HigA from Capnocytophaga is the antidote protein of a toxin–antitoxin addiction module. The site considered here was a mostly helical surface, with a nonpolar patch flanked by acidic side chains and a loop near the N terminus. The binder was a 75-residue miniprotein. All structures and binding changes described here were computational predictions, not experimental observations.

Target sequence: MITNKLVPFIATHPGEVIKDEIEARNISQQTFASLLGVEVSYLDELLNAKRNITVDIALLLEKELKIPASFWLNLQSQYNLDSREIEMKYAKTITKQQKQEQLVFEELLIN

Starting binder sequence: SLEDKFVEKVKEVEGKPKEEAKKEIVDFVKENLEKKAMAEFAIRMIDRQVKKAEELGGDRPVDYERLLNYVIQNQ

This is the structural model for those sequences.
């Protein structure tokens, strides 16, 4: 029960996956930027989670890597959701701990 | 269906140590994905998620259901 709420799968930015794929295929970032028609700095930002996948980039990734554009777009959306969910669970966990400490104090006062 | 087999496999590995669960999921991918390139991609994704879970606390579960949904939907 507890495990399904602690860590989304999850905050995996598409850039991490792209980085792994081009490494596995022995393609340099400089070469891959050229294949995508983007500046190396743009690709670097994407690989380091500083940019979102766009539809145009997702289509180029499909062409070059043979992994569907829908995969990349879904992964970006899920990264955004997972990142927000982690932030909310952290805030909720602190609040729950504070309430438990208050309940312990209340029990001690009664007894 | 492949989706059904995958859901059953994910349930089978619940509660197992991460190394054992990883091995069973990797074996499932090798046995059930026909396209070798897609199976290799899925295995790289599995390895990344296990490493990330270990970095985040070591006791954090890996959500194999979500991971394989991405791969299966793109078969």
């Amino acid at each position: 029960m507890i495990t399904n709420k602690l860590v989304p799968f999850i905050a995996t930015h598409p850039g991490e996956v792209i980085k792994d794929e081009i490494e596995a295929r022995n393609i340099s970032q400089q070469t891959f930027a050229s294949l995508l028609g983007v500046e190396v700095s743009y690709l670097d930002e994407l690989l380091n989670a500083k940019r979102n996948i766009t539809v145009d980039i997702a289509l180029l990734l499909e062409k070059e890597l043979k992994i569907p554009a829908s995969f990349w777009l879904n992964l970006q959306s899920q990264y955004n959701l997972d990142s927000r969910e982690i932030e909310m669970k952290y805030a909720k966990t602190i609040t729950k701990q504070q309430k438990q400490e208050q309940l312990v104090f209340e029990e001690l006062l009664i007894n | 269906s492949l989706e059904d087999k995958f859901v059953e496999k994910v349930k089978e590995v619940e509660g197992k140590p991460k190394e054992e669960a990883k091995k069973e999921i990797v074996d499932f991918v090798k046995e059930n994905l026909e396209k070798k390139a897609m199976a290799e991609f899925a295995i790289r994704m599995i390895d990344r998620q296990v490493k990330k879970a270990e970095e985040l606390g070591g006791d954090r579960p890996v959500d194999y259901e979500r991971l394989l949904n991405y791969v299966i939907q793109n078969q």

At the start, binder helix 3 lay across target E16, V17, D20 and E21, while helix 4 faced target F9, L75, Q78 and D82. Both helices reached target F71. Each replacement was made in the working design, the best variant up to that point.

## Design 1: Q49D

Following Q49D, the complex showed essentially unchanged predicted binding. Binder Q49, in helix 3, had rested against target F9 and hydrogen-bonded to target T12. The shorter aspartate only grazed T12, and the binder shifted on the target. The glutamine's contacts seemed dispensable, and the starting sequence remained the working design.

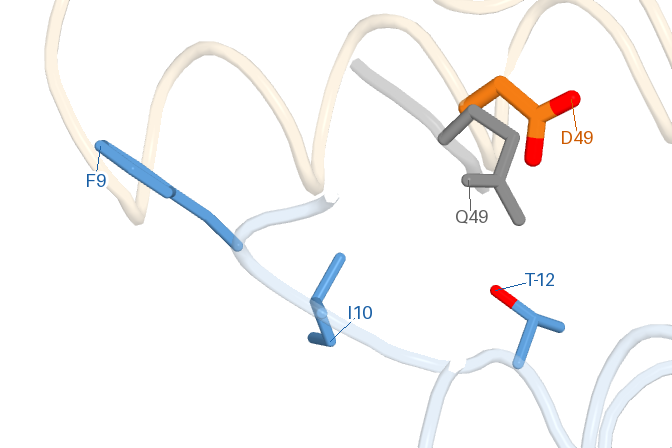
Q49D beside target F9, I10 and T12, with the old side chain in gray, the new one in orange and target residues in blue. Each close-up shows one of several predicted models, with close polar atoms joined by dashes; a bond that most other predictions lack is treated as absent in the text.

## Design 2: F41L

With the working design as the baseline, F41L raised predicted affinity greatly. In helix 3, leucine kept the phenylalanine's contacts with target V17, E21, I67 and F71 and also reached W72. Elsewhere, binder M38 met target I67, binder M45 met target F71, and binder N74 met target S70. A nonpolar side chain smaller than the rigid ring probably let both helices settle more closely. F41L was carried forward.

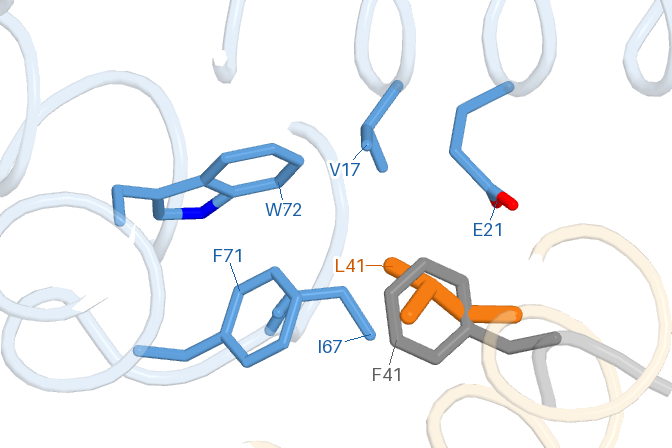
F41L among target V17, E21, I67, F71 and W72.

## Design 3: R60V

R60V left the modelled interaction about as strong as before. At this loop position, arginine and valine both lay against target P8, suggesting that neither length nor positive charge added much. The working design kept R60.

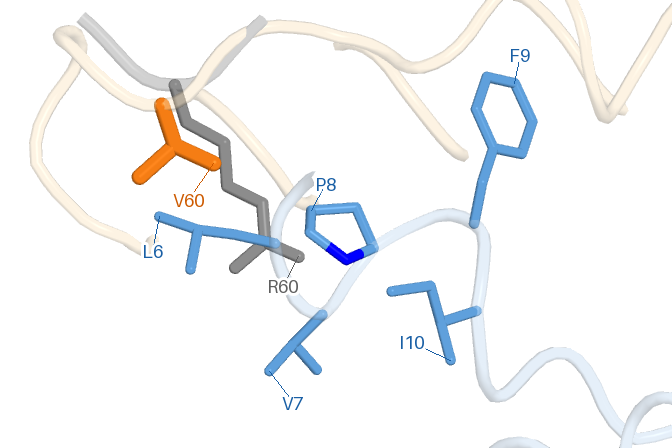
R60V alongside target residues L6 to I10.

## Design 4: R44K

Following R44K, predicted binding was severely impaired. Binder R44, in helix 3, had formed a salt bridge with target E21 and leaned on target A24, close to the like charge of target R25. Lysine kept only the salt bridge. Binder M38 also lost target I67 and binder Y70 lost target F71, although helix 4 gained polar contacts with target D82 and E85. Charge alone was apparently insufficient, and arginine's reach and broad guanidinium group may have helped position the binder. R44 stayed.

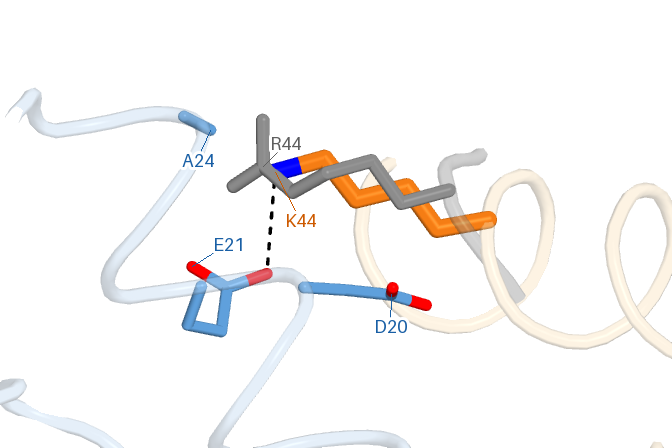
R44K near target D20, E21 and A24.

## Design 5: Y70N

Relative to the working design, Y70N raised computed affinity. The tyrosine in helix 4 had lain against target F71, L75 and Q78. Asparagine stayed on F71 and formed hydrogen bonds to its backbone and to target N74, which lost its bond to binder N74. Binder V71 also came against target F71, so removing the bulky ring may have allowed a closer fit. Y70N joined F41L in the working design.

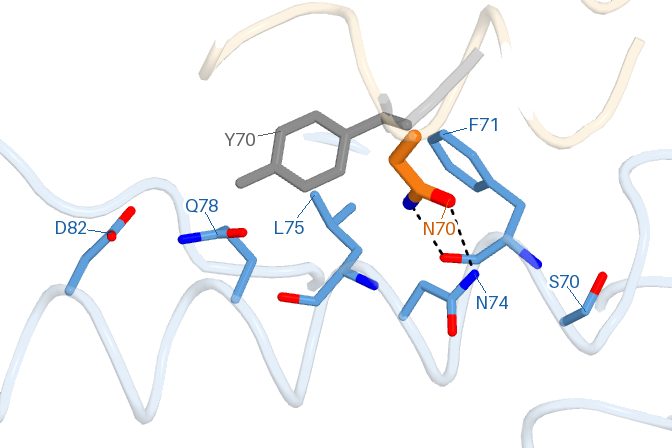
Y70N with target S70, F71, N74, L75, Q78 and D82.

## Design 6: N70L

The point to note about N70L was that it left the predicted strength of the interaction about the same. Leucine gave up the asparagine's hydrogen bonds but touched target F71, N74 and L75, while binder N74 regained its bond to target N74. Since polar and nonpolar residues of similar size served equally, the advantage over tyrosine probably owed more to size than to those particular bonds. N70 was retained.

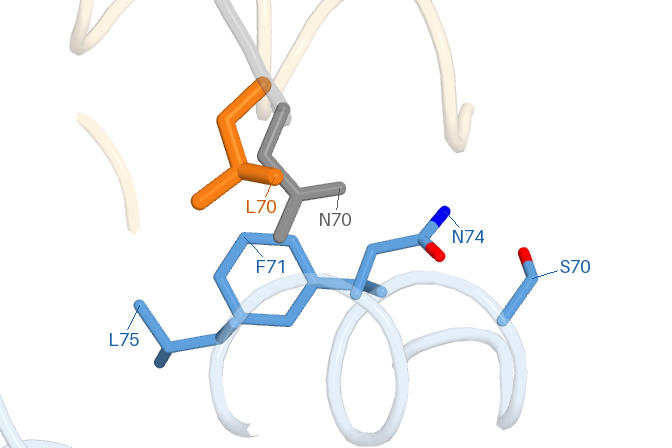
N70L beside target S70, F71, N74 and L75.

## Design 7: R60N

After R60N, the complex showed much the same modelled binding. In the working design, the binder's loop arginine had hydrogen-bonded to the backbone of target V7 and rested on target P8 and F9. Asparagine made no consistent contact, which again suggested that this position contributed little. The replacement was not adopted.

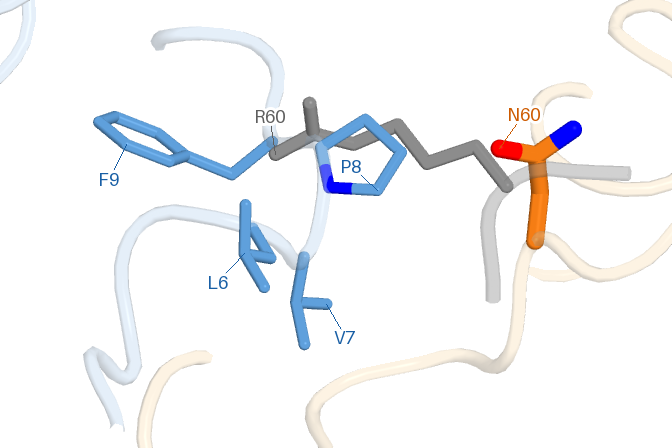
R60N alongside target residues L6 to F9.

## Design 8: L41P

Against the working design, L41P lowered predicted affinity. Proline still touched target E21 and I67 but lost the leucine's contacts with V17 and F71. It probably filled the nonpolar patch too sparsely, and its lack of a backbone amide hydrogen may also have strained helix 3. L41 was kept.

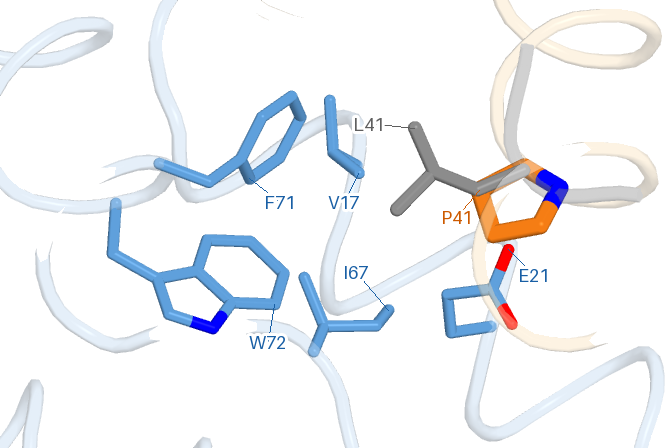
L41P among target V17, E21, I67, F71 and W72.

## Design 9: R44Y

R44Y weakened the modelled interaction. The salt bridge to target E21 and the contact with target A24 gave way to a hydrogen bond with target E16. The binder shifted, its R48 and Q49 gaining contacts on the target's N-terminal loop while its L41 lost target E21 and I67. As with lysine, the result suggested that arginine helped hold helix 3 in register, and R44 remained.

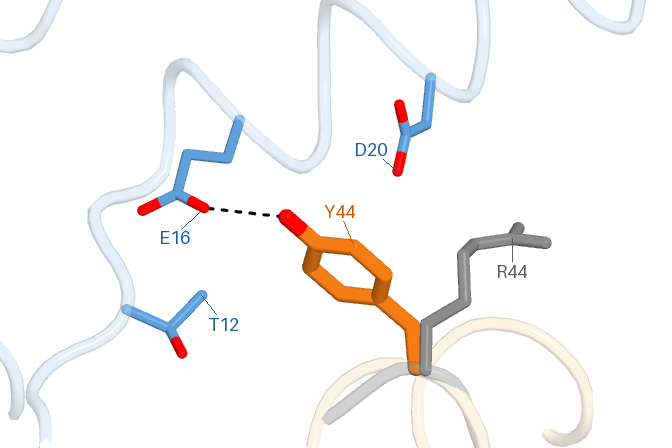
R44Y near target T12, E16 and D20, with the old binder superimposed on the new pose.

## Design 10: L56V

Following L56V, predicted binding was about the same. Binder L56, in helix 3, had contacted target F9 and I10, whereas the shorter valine only brushed I10. This nonpolar contact with the target loop appeared to matter little. The working design kept leucine.

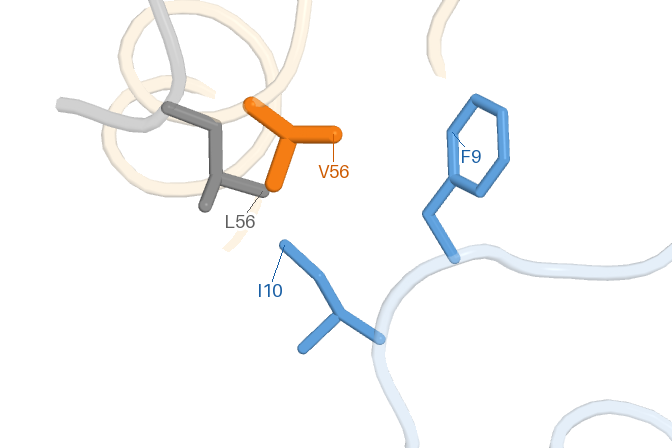
L56V next to target F9 and I10.

## Design 11: E65D

Compared with the working design, E65D kept computed affinity near baseline. The glutamate in helix 4 had scarcely reached target K5, and aspartate, with the same charge on a shorter chain, had no stable partner. There was seemingly little to lose, and E65 stayed.

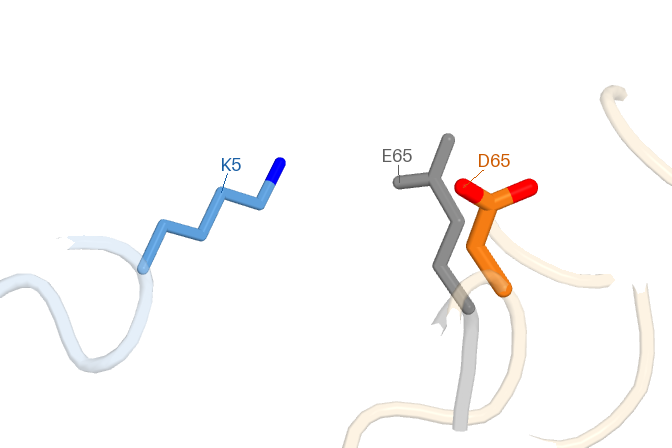
E65D with target K5.

## Design 12: A37V

The main effect of A37V was to strengthen the predicted interaction. The alanine in helix 3 had only skimmed target R25, K66 and I67, while valine sat against I67. Its two extra methyl groups plausibly filled a gap at the edge of the nonpolar patch. Elsewhere, binder Q49 gained a hydrogen bond to the backbone of target I10, while binder L41 and R60 lost target V17 and V7, respectively. A37V was carried forward with F41L and Y70N.

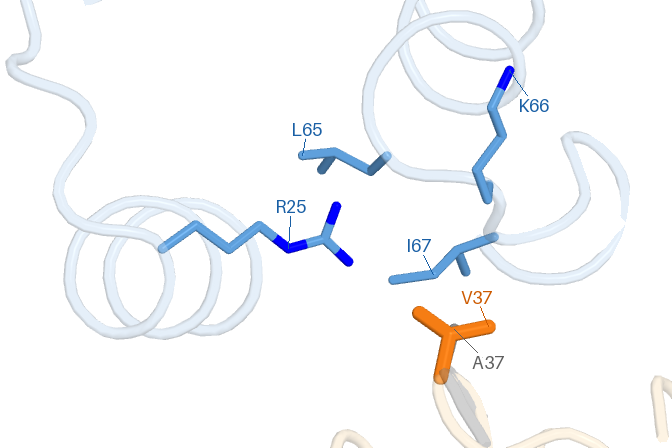
A37V near target R25, L65, K66 and I67.

## Design 13: M38S

Following M38S, the complex showed impaired predicted binding. Binder M38, in helix 3, had covered target I67 and P68, and the small, polar serine held neither. Binder N70 also lost both its hydrogen bonds to the target. The long, nonpolar methionine seemed better suited to this surface and was retained.

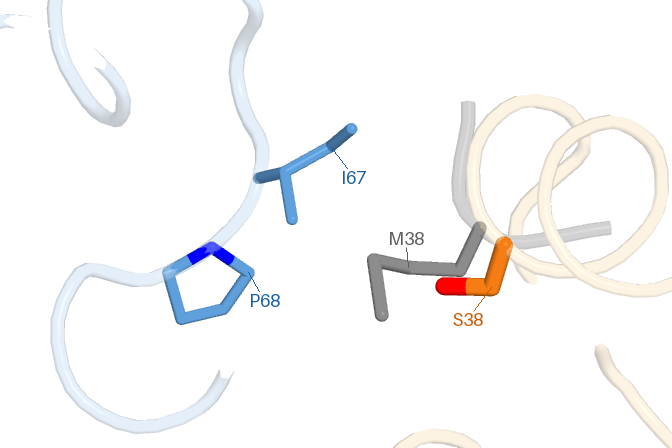
M38S beside target I67 and P68.

## Design 14: Q49E

With the working design as the reference, Q49E left expected affinity roughly level. The binder's glutamine had by now been touching target I10 and bonding to its backbone, whereas glutamate made only a glancing contact with target T12. Both acidic replacements had thus shed loop contacts without evident cost. Q49 remained.

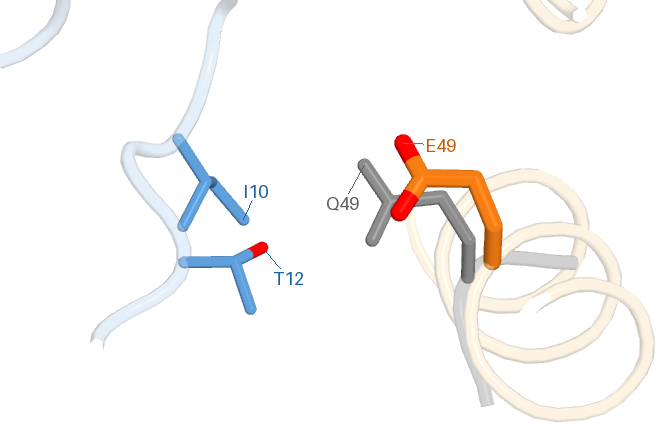
Q49E near target I10 and T12.

## Design 15: N74V

N74V made little difference to the modelled strength of the interaction. Binder N74, in helix 4, had hydrogen-bonded to target S70 and the backbone of target F71. Valine instead lay against target P68 and F71. Binder N70 lost its hydrogen bonds too, while binder L41 and M45 gained target V17, so nonpolar contacts may have offset the polar losses. The working design was unchanged.

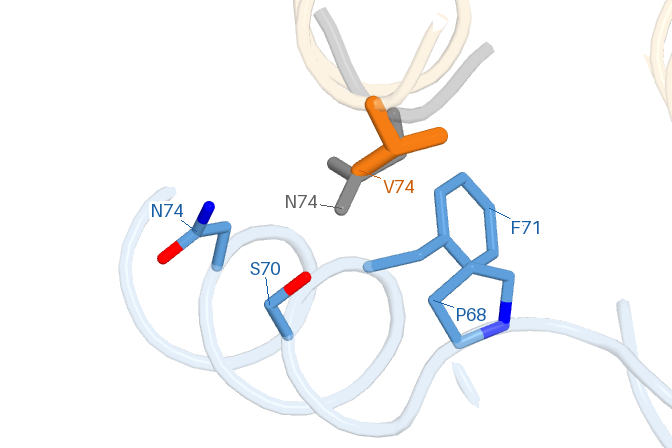
N74V in the binder, with target P68, S70, F71 and N74.

## Design 16: V37W

After V37W, predicted binding fell sharply. Tryptophan kept the valine's contact with target I67 and added P68, but binder M38 lost both of those partners and binder L41 lost target E21. The large indole apparently displaced the neighboring methionine, a cost that new contacts with target V17 and N74 did not repay. V37 was kept.

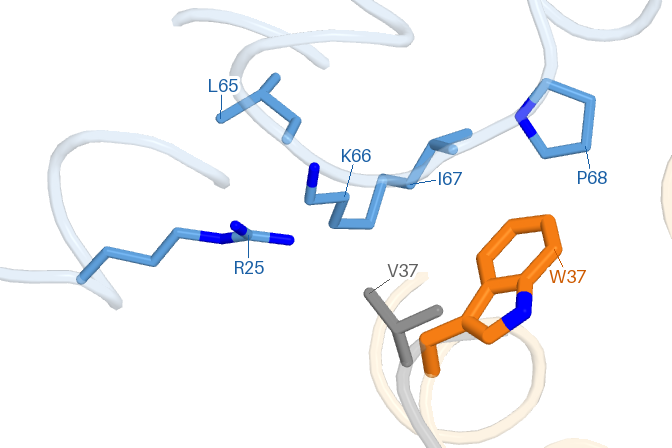
V37W among target R25, L65, K66, I67 and P68.

## Design 17: M38A

Relative to the working design, M38A lowered computed affinity. Like serine, alanine lost target I67 and P68, and binder N74 also lost its bond to the backbone of target F71. Because both short residues fell behind, lost reach was a likelier cause than serine's polarity. M38 stayed.

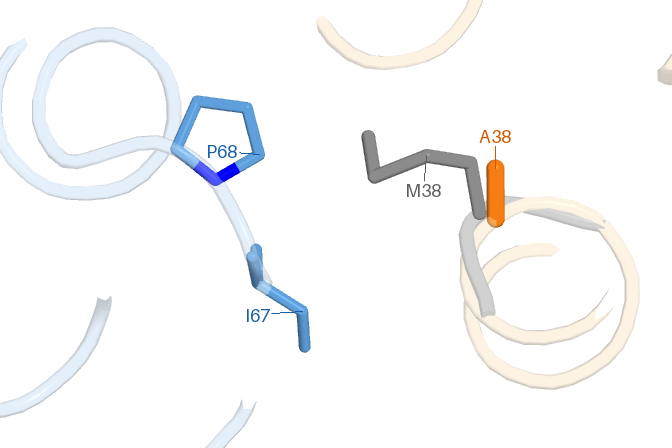
M38A beside target I67 and P68.

## The final design and the target's preferences

The best design overall was A37V/F41L/Y70N. It was predicted to bind far better than the start, through a confidently modelled interface.

Final binder sequence: SLEDKFVEKVKEVEGKPKEEAKKEIVDFVKENLEKKVMAELAIRMIDRQVKKAEELGGDRPVDYERLLNNVIQNQ

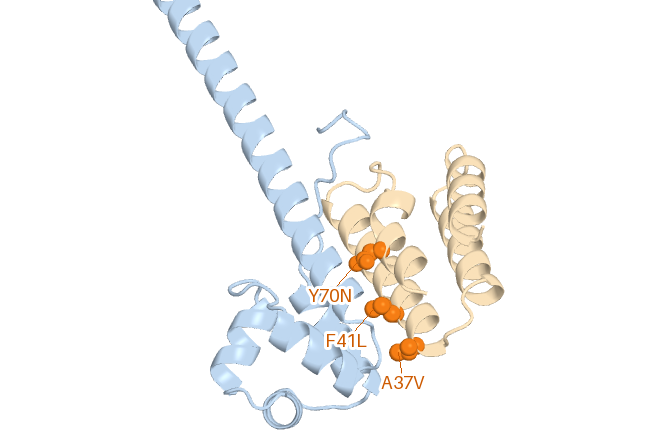
The whole final complex, with the target in pale blue, the binder in pale orange and the side chains of A37V/F41L/Y70N as orange spheres.

The predictions favored carefully sized nonpolar side chains on binder helix 3, covering target I67, P68 and F71. Valine at binder position 37 outranked alanine and tryptophan, methionine at 38 outranked short residues, and leucine at 41 outranked phenylalanine and proline. On helix 4, position 70 favored a medium side chain, asparagine or leucine, against target F71, and position 74 accepted asparagine or valine.

Beside this patch, the predictions favored arginine at binder position 44, paired with target E21. Binder R48, K52 and R66 formed further salt bridges with the acidic flanks but were never varied, while binder positions 49, 56, 60 and 65 tolerated every replacement tried. The choices the predictions disfavored were aromatic bulk at 37, 41 or 70, a short side chain at 38, proline at 41, and lysine or tyrosine at 44.